The target is the energy transducer TonB from Parashewanella hymeniacidonis.

Target sequence: MPINAAGKFNQYWITEKDQQNTILTLKQRNLLQKHSVKVVATYLVDSNGNVYDVKITESNGEGLFAEKVKLSLQRRVYKPAKTNPNRQPVYNRSQAEFAINKK

Starting antibody Fv, numbered sequentially along each chain: VH: EVQLVESGGGLVQPGGSLRLSCAASGYTISYYSLNWVRQAPGKGLEWVGRIYAYAKSTQYSGKFKGRFTISADTSKNTAYLQMNSLRAEDTAVYYCARGNVDGWIAGDVWGQGTLVTVSS VL: DIQMTQSPSSLSASVGDRVTITCRSSQSLLDNNGNNLLEWYQQKPGKAPKLLIYKASSLQSGVPSRFSGSGSGTDFTLTISSLQPEDFATYYCFQNLFPPLTFGQGTKVEIK

Predicted starting complex, target first:
């Protein structure tokens, strides 16, 4: 049974592979000129360190970054932390922030 | 100006149903999360659930599992709380509150609340 | 579920007093970016709650500077440096880290 590991995720799983696409659409760039964009997601890490059940639960980005975050999480791979020898599946919450330097 | 207005509360018998509305103005409801929070008379605040309408993502307190459903109609800029199989302990003022991830906030704007009374 | 426990449940104070309310969570409220997802709300009778503090220590726009928040991880504090007549209310802490989102039981601040 997966447990809620928000606030203690690193006791269970450590990031092994994390690739991020840095290419932005014109709409995404234009929004970032106005303000930074934050995206919140929840997801499951299974006993093999693979990500499932990704849900985008909040954003201030008018939905423009939701797919980018979802794809990034779906491609992420974790390895068990030393404190997790039994490979306990967990739910996690994470947030991403997108910004460009305006100065 | 950003405003939220709840409506649809009233008196209902146990086992009955009600649908509450949360009408938003001054912003687009689908671009922010929206929380339902209730407060029984003389008691504290209790989170009911949340919707992020853009992604059709909903989350609920397990206390209400299967009885309450949160939805939104983006064309009316309105969120809904459908309450079924109502019990006396569901008597409360129900609030909606706008979430704002800029500050990781669950309720930066609140409605005035609508009273639901479940009594025979 | 993340349990939120406030202390005290009520207190009596005079105008001008320094008031301290504590909140403890059953697990850390730190997110993956180091933010403490702890909010403080004020509620007066018959009114909706009003946000005072977010991210444990950030003051919401329009809230008087006599309100401050501190703490990290599991232990948090709301402080009113010099209590005013309009501050007699019930105060709630709230975690926004992971569903189900949860409030503390509240602290009623009354006139002595």
């Amino acid at each position: 049974m997966p447990i809620n590991a928000a606030g203690k995720f690193n006791q269970y799983w450590i990031t092994e592979k994390d690739q991020q696409n840095t290419i932005l659409t014109l709409k995404q760039r234009n929004l970032l000129q106005k303000h930074s964009v934050k995206v919140v997601a929840t997801y499951l890490v299974d006993s093999n360190g693979n990500v499932y059940d990704v849900k985008i639960t909040e954003s201030n980005g008018e939905g423009l970054f939701a797919e980018k975050v979802k794809l990034s999480l779906q491609r992420r791979v974790y390895k068990p932390a030393k404190t997790n020898p039994n490979r306990q599946p967990v739910y996690n919450r994470s947030q991403a922030e997108f910004a460009i330097n305006k100065k | 100006e950003v405003q939220l207005v709840e409506s649809g509360g009233g008196l209902v018998q146990p086992g009955g149903s009600l649908r509450l509305s949360c009408a938003a103005s001054g912003y687009t409801i689908s671009y922010y999360s929206l929380n339902w929070v209730r407060q029984a008379p003389g008691k504290g605040l209790e989170w009911v659930g949340r919707i992020y309408a853009y992604a059709k993502s909903t989350q609920y307190s397990g206390k209400f599992k299967g009885r309450f459903t949160i939805s939104a109609d983006t064309s009316k800029n309105t969120a809904y709380l459908q309450m079924n199989s109502l019990r006396a302990e569901d008597t409360a003022v129900y609030y909606c509150a706008r979430g704002n991830v800029d500050g990781w906030i669950a309720g930066d704007v609140w409605g005035q609340g609508t009273l639901v009374t479940v009594s025979s | 579920d993340i349990q939120m426990t406030q202390s005290p449940s009520s207190l009596s104070a005079s105008v001008g007093d320094r008031v301290t309310i504590t909140c403890r969570s059953s697990q850390s409220l730190l997110d993956n970016n180091g933010n403490n997802l702890l909010e403080w709300y004020q509620q007066k009778p018959g009114k909706a709650p009003k946000l005072l503090i977010y991210k444990a220590s950030s003051l919401q726009s329009g809230v008087p500077s006599r309100f401050s928040g501190s703490g990290s991880g599991t232990d948090f504090t709301l402080t009113i440096s010099s209590l005013q007549p309009e501050d007699f209310a019930t105060y709630y802490c709230f975690q926004n880290l992971f569903p189900p989102l949860t409030f503390g039981q509240g602290t009623k601040v009354e006139i002595k």

Every structure and outcome here is computed, with none measured in an assay.

What happens with heavy-chain Y52N and S57D, where the tyrosine lies along target I56 to S59 and the serine only grazes target K55 to T57? The variant is predicted to bind more tightly and becomes the working design. Heavy-chain N52 keeps only the packing against target I56. Heavy-chain D57 rests on target K55, hydrogen bonds to the backbone of target I56 and forms a salt bridge with target K70. An acid beside two lysines is a plausible source of the gain, though the edits were not tried separately.

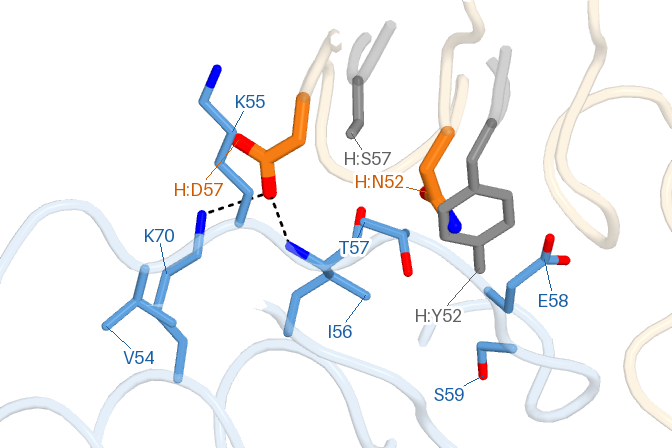
Heavy-chain Y52N and S57D near target V54 to S59 and K70, with old side chains in gray, new ones in orange and target residues in blue. Here and below, any dashes link polar atoms that lie close in one sampled model; the text counts only contacts that most of the models share.

Heavy-chain N52 and A55 now both touch target I56, so how do N52Y and A55N fare? Predicted binding is far weaker, and the variant has no reliable bound structure. Two larger side chains may crowd this loop against the target strand, although tyrosine did fit here in the starting design.

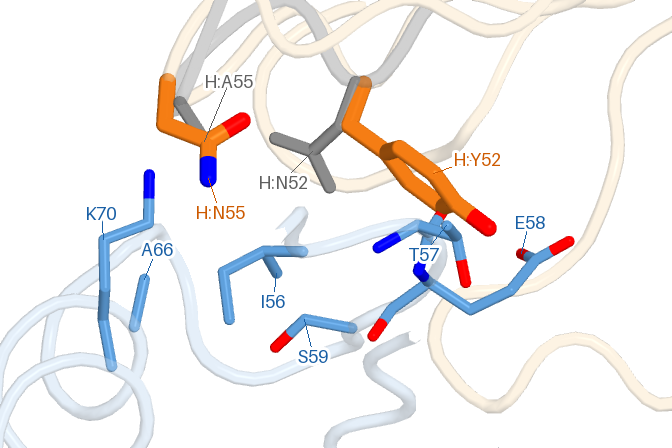
Heavy-chain N52Y and A55N, overlaid on the earlier pose near target I56 to S59, A66 and K70.

What about light-chain N32H and L37Q, when the asparagine brushes target G7 and R93 and the leucine brushes target R93 and Q95? The pair is predicted to be very harmful. The antibody cannot be placed with confidence, and such faint original contacts do not explain the size of the loss.

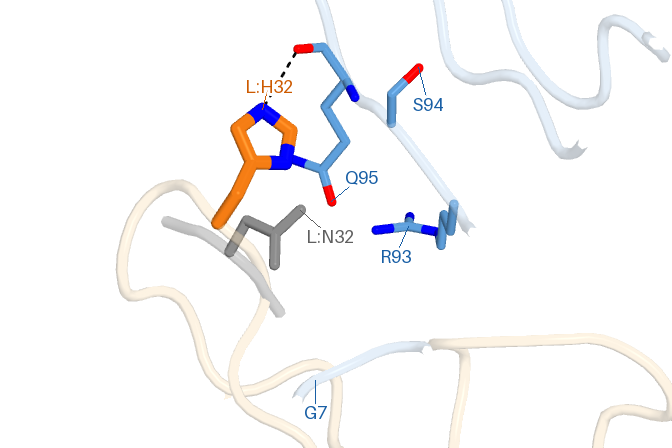
Light-chain N32H beside target G7, R93, S94 and Q95.

Heavy-chain Y31 leans on target E62, while heavy-chain R50 lies against target T57 and forms a salt bridge with target E58. What do Y31L and R50Y do? The variant is predicted to bind much more weakly, and its position on the target is uncertain. Tyrosine cannot supply a positive charge opposite target E58, which is a likely cost, but losing the ring at heavy-chain position 31 may also matter.

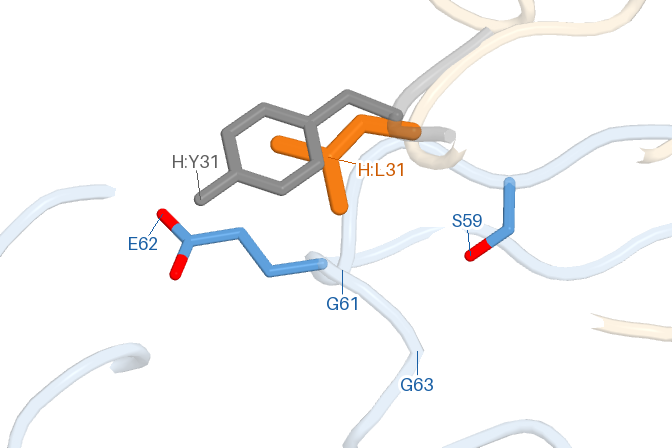
Heavy-chain Y31L, overlaid on the earlier pose near target S59 and G61 to G63.

How does the design respond to light-chain Q27R and D31E? The glutamine just reaches target N4, and the aspartate has a salt bridge to target R93 and a hydrogen bond to target Q95. These edits are predicted to do considerable harm, leaving no dependable pose. Glutamate keeps the charge but may be too long for the same bonds, and the added arginine could be unwelcome near a basic part of the target.

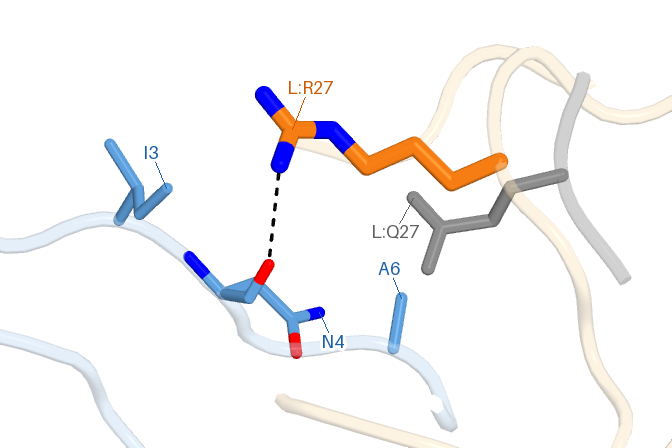
Light-chain Q27R with target I3, N4 and A6.

Heavy-chain S33 hydrogen bonds to target E58, and light-chain L37 skims target R93 and Q95. What follows from heavy-chain S33N with light-chain L37F? Much weaker binding is predicted, with no settled arrangement of the complex. Both side chains grow, so crowding is possible, and asparagine may not reproduce the short hydroxyl's bond to the glutamate.

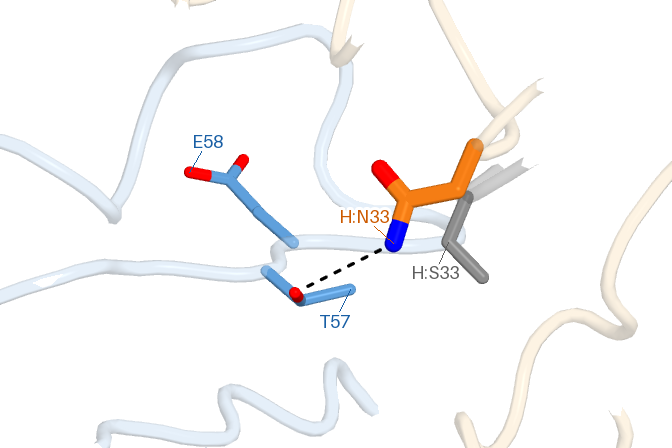
Heavy-chain S33N next to target T57 and E58.

What is the effect of heavy-chain T58Q and V101N? The threonine bonds through its backbone to target K55, and the valine nestles among target K38, E58, S59 and N60. The prediction is that this step is very harmful, and it yields no trustworthy contacts. Both old residues branch close to the backbone and may help shape their loops, and a polar amide may fill the valine's niche poorly.

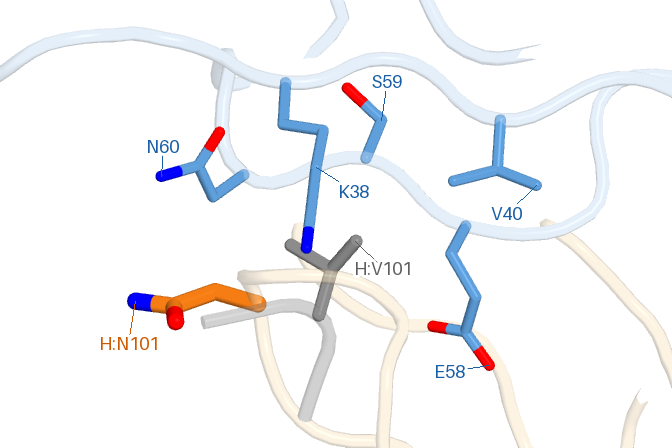
Heavy-chain V101N among target K38, V40 and E58 to N60.

With heavy-chain R50 engaging target T57 and E58, and heavy-chain N52 against target I56, what comes of R50K and N52Q? They are predicted to be harmless but bring no gain, so the working design stays. The lysine keeps the salt bridge to target E58, and the glutamine settles on target T57 and E58. Elsewhere, heavy-chain V101 loses some packing, heavy-chain D102 trades its backbone bond to target K38 for a salt bridge, and target R93 gains hydrogen bonds. These shifts appear to balance out.

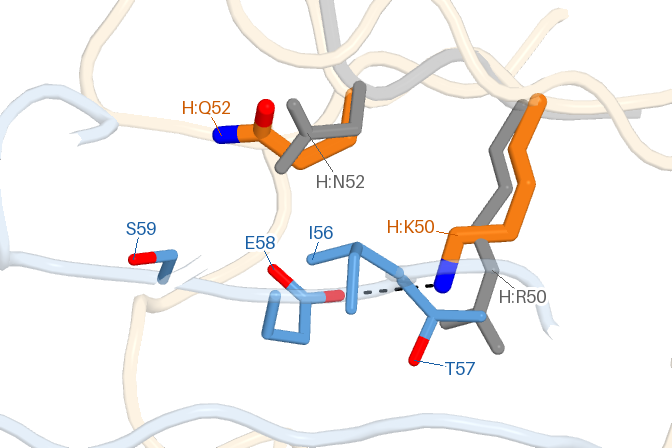
Heavy-chain R50K and N52Q along target I56 to S59.

Where do heavy-chain Y54F and light-chain L37T lead, given that the tyrosine covers target G63 and the leucine lightly touches target R93 and Q95? This variant is predicted to bind far more weakly. The phenylalanine meets target E62 and G63, and the threonine grazes target R93. Farther off, target K38 loses its bond to the heavy-chain D102 backbone and its packing with heavy-chain W104, while light-chain F98 comes away from target R93. The damage may therefore be indirect, through a shift in neighbouring loops.

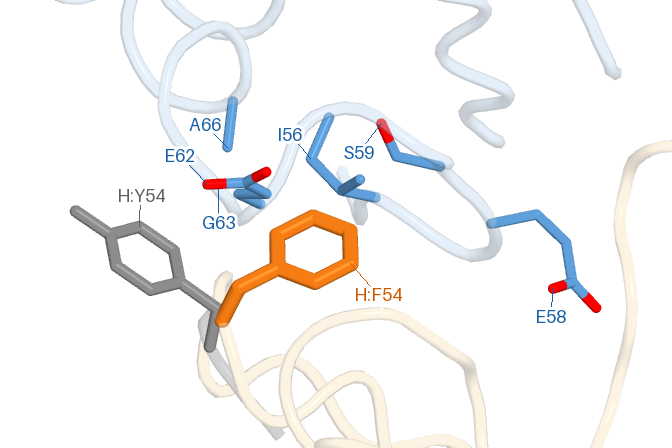
Heavy-chain Y54F near target I56, E62, G63 and A66.

Heavy-chain Y31 sits on target E62, and heavy-chain D57 holds target K55, I56 and K70. How do Y31F and D57Y turn out? Predicted binding falls sharply, and no clear pose emerges. The first edit removes only a hydroxyl, while the second replaces a salt-bridging acid with a bulky ring, making it the likelier cause.

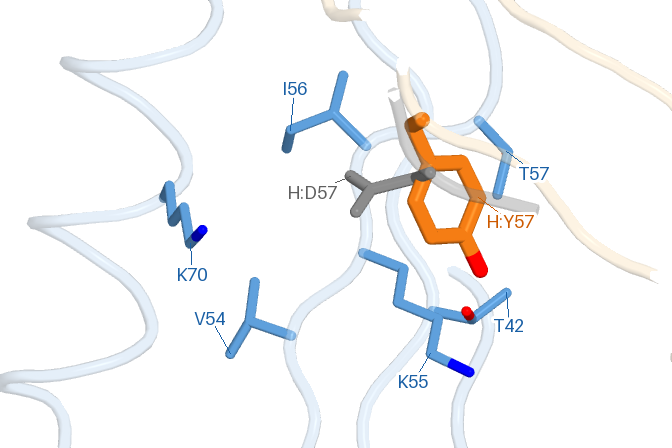
Heavy-chain D57Y with target T42, V54 to T57 and K70.

What do heavy-chain S33T and T58N change, where the serine hydrogen bonds to target E58 and the threonine's backbone to target K55? Conservative as they look, they are predicted to be very harmful, and the bound structure is left in doubt. With the earlier edits at these positions, this suggests that at least one is sensitive to side-chain shape.

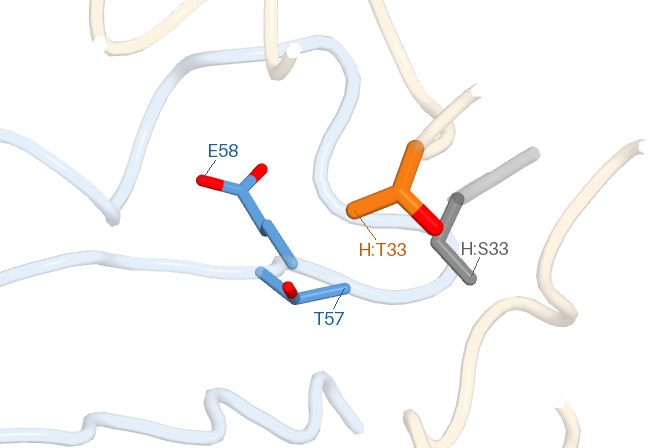
Heavy-chain S33T beside target T57 and E58.

Heavy-chain Y32 makes only glancing contact with target S59, while heavy-chain W104 spreads over target K38, V40 and Q95. What results from Y32G and W104F? The pair is predicted to be helpful, and both edits join the working design. The glycine still just reaches target S59, the phenylalanine keeps target V40 and Q95, and light-chain L37 now presses on target R93. Less bulk may let the surfaces settle closer, though neither edit can take the credit alone.

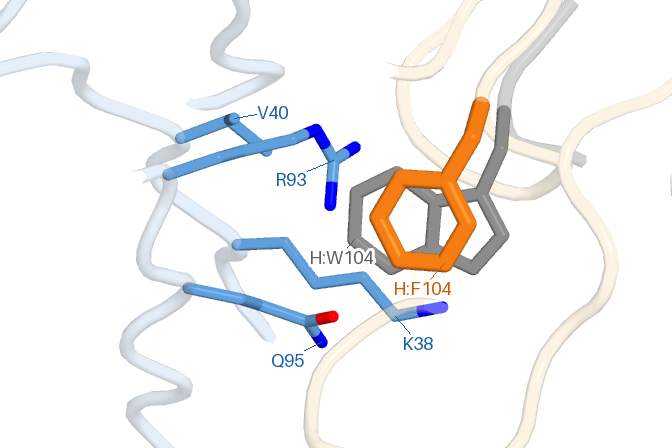
Heavy-chain W104F near target K38, V40, R93 and Q95.

How about heavy-chain R50P with light-chain Q27H, replacing the arginine at target T57 and E58 and the glutamine at the fringe of target N4? The antibody is predicted to bind much more weakly and finds no convincing placement. Proline removes the positive charge and a backbone hydrogen bond donor, so it may both break the salt bridge and distort the antibody's own strand.

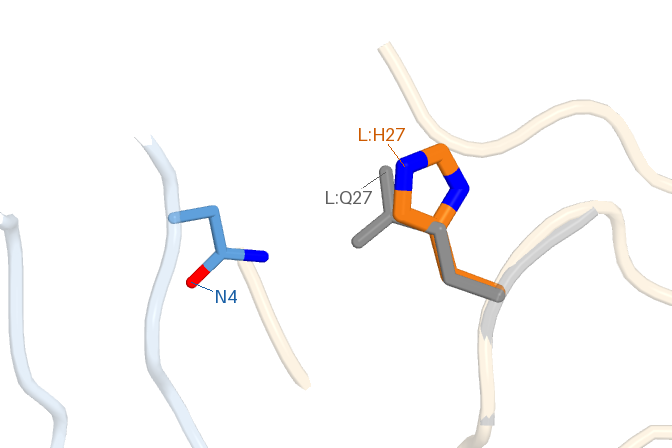
Light-chain Q27H, overlaid on the earlier pose beside target N4.

Heavy-chain N52 rests on target I56, and heavy-chain D57 spans target K55, I56 and K70. What happens after N52Y and D57T? A large loss of binding is predicted, with no pose firm enough to read. The combination resembles the starting tyrosine and serine, and probably suffers from restoring bulk while removing the charge that faces target K70.

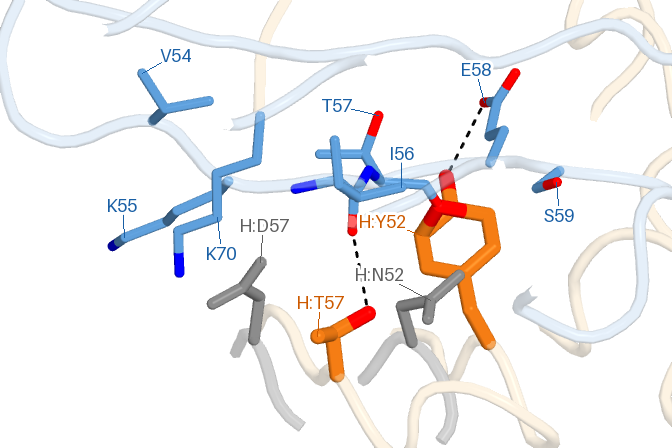
Heavy-chain N52Y and D57T with target V54 to S59 and K70.

What of heavy-chain N52L and D102S? The asparagine touches target I56, and the aspartate hydrogen bonds to target N60 and, through its backbone, to target K38. This step is predicted to be harmless, with binding about level, and is not carried forward. The leucine lies against target I56 and E58, while the serine has no lasting target contact. Heavy-chain position 52 seems not to need polarity, and the aspartate's bonds are either dispensable or offset by the new contacts.

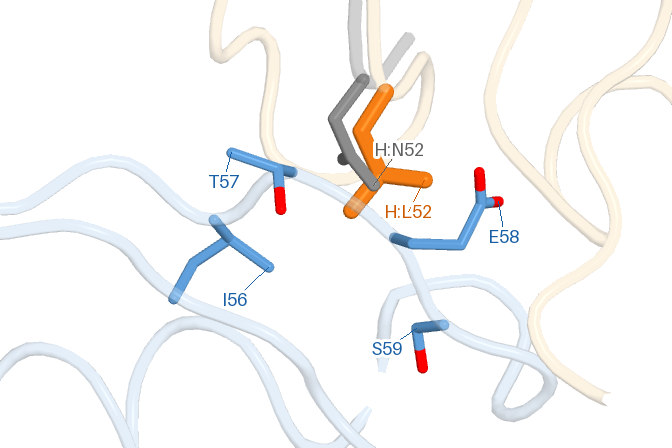
Heavy-chain N52L along target I56 to S59.

Heavy-chain V101 fits among target K38 and E58 to N60, while light-chain N33 hardly reaches target Q95. How do heavy-chain V101P and light-chain N33Y play out? Predicted binding is about the same, and the working design is unchanged. The proline keeps only target N60, but the tyrosine covers target S94 and Q95 and bonds to the latter's backbone. A gain on the light chain may cancel a loss on the heavy chain.

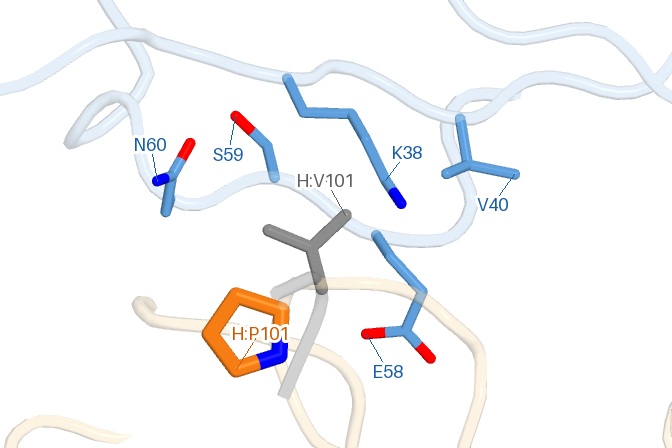
Heavy-chain V101P among target K38, V40 and E58 to N60.

With heavy-chain Y54 over target E62 and G63, and heavy-chain A55 against target I56, what do Y54G and A55S bring? Tighter binding is predicted, and both edits are kept. The glycine only skims the target loop, the serine stays on target I56, and heavy-chain Y31 gains a backbone-to-backbone hydrogen bond with target G61. Removing the ring may let the backbones approach, though the serine could contribute too.

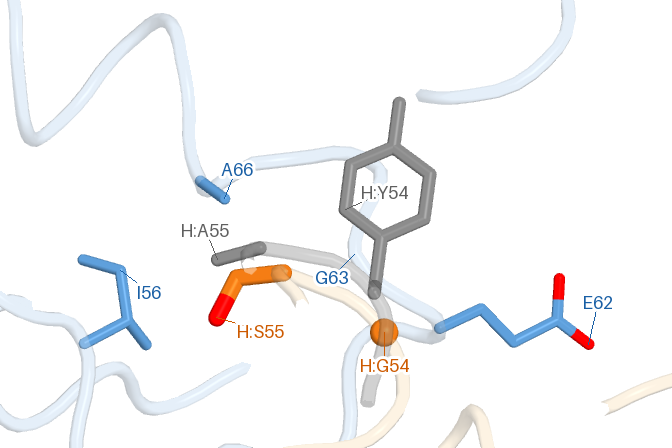
Heavy-chain Y54G and A55S near target I56, E62, G63 and A66.

The best design overall carries heavy-chain Y32G, Y52N, Y54G, A55S, S57D and W104F, with the light chain unchanged. It is predicted to bind far more tightly than the start, through a confidently modelled interface.

Final sequence: VH: EVQLVESGGGLVQPGGSLRLSCAASGYTISYGSLNWVRQAPGKGLEWVGRINAGSKDTQYSGKFKGRFTISADTSKNTAYLQMNSLRAEDTAVYYCARGNVDGFIAGDVWGQGTLVTVSS VL: DIQMTQSPSSLSASVGDRVTITCRSSQSLLDNNGNNLLEWYQQKPGKAPKLLIYKASSLQSGVPSRFSGSGSGTDFTLTISSLQPEDFATYYCFQNLFPPLTFGQGTKVEIK

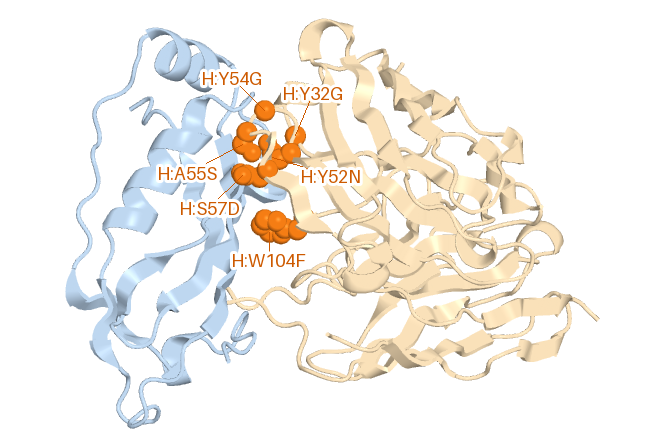
The whole final complex, with the target in pale blue, the binder in pale orange and side chains that differ from the start as orange spheres.

The predictions favor a binder that follows the target strand from K55 to S59 closely with mostly compact side chains. That means aspartate at heavy-chain position 57, facing target K70, and a medium-sized residue at heavy-chain position 52, where asparagine, glutamine and leucine all appear acceptable. Near target E58, they favor serine at heavy-chain position 33 and arginine or lysine at 50, although the final model shows that arginine only packing against target T57. Heavy-chain T58 adds a backbone bond to target K55, and heavy-chain Y31 holds the target loop from N60 to E62, with glycines at heavy-chain positions 32 and 54 perhaps making room.

Across the rest of the site, the favored design uses nonpolar packing from heavy-chain V101 near target K38, heavy-chain F104 on target V40 and Q95, and light-chain L97 and F98 around target A6, T42 and Y91. Light-chain D31 supplies a short acid for target R93, with hydrogen bonds from light-chain N32 and N33 alongside.

The predictions argue against removing the charges at heavy-chain positions 50 and 57, enlarging heavy-chain S33 or crowding target I56. Replacing heavy-chain Y31 or T58, or light-chain Q27, D31, N32 or L37, also always came with large predicted losses. Because every edit had a partner, these are cautions about combinations, and any one edit might be tolerated alone.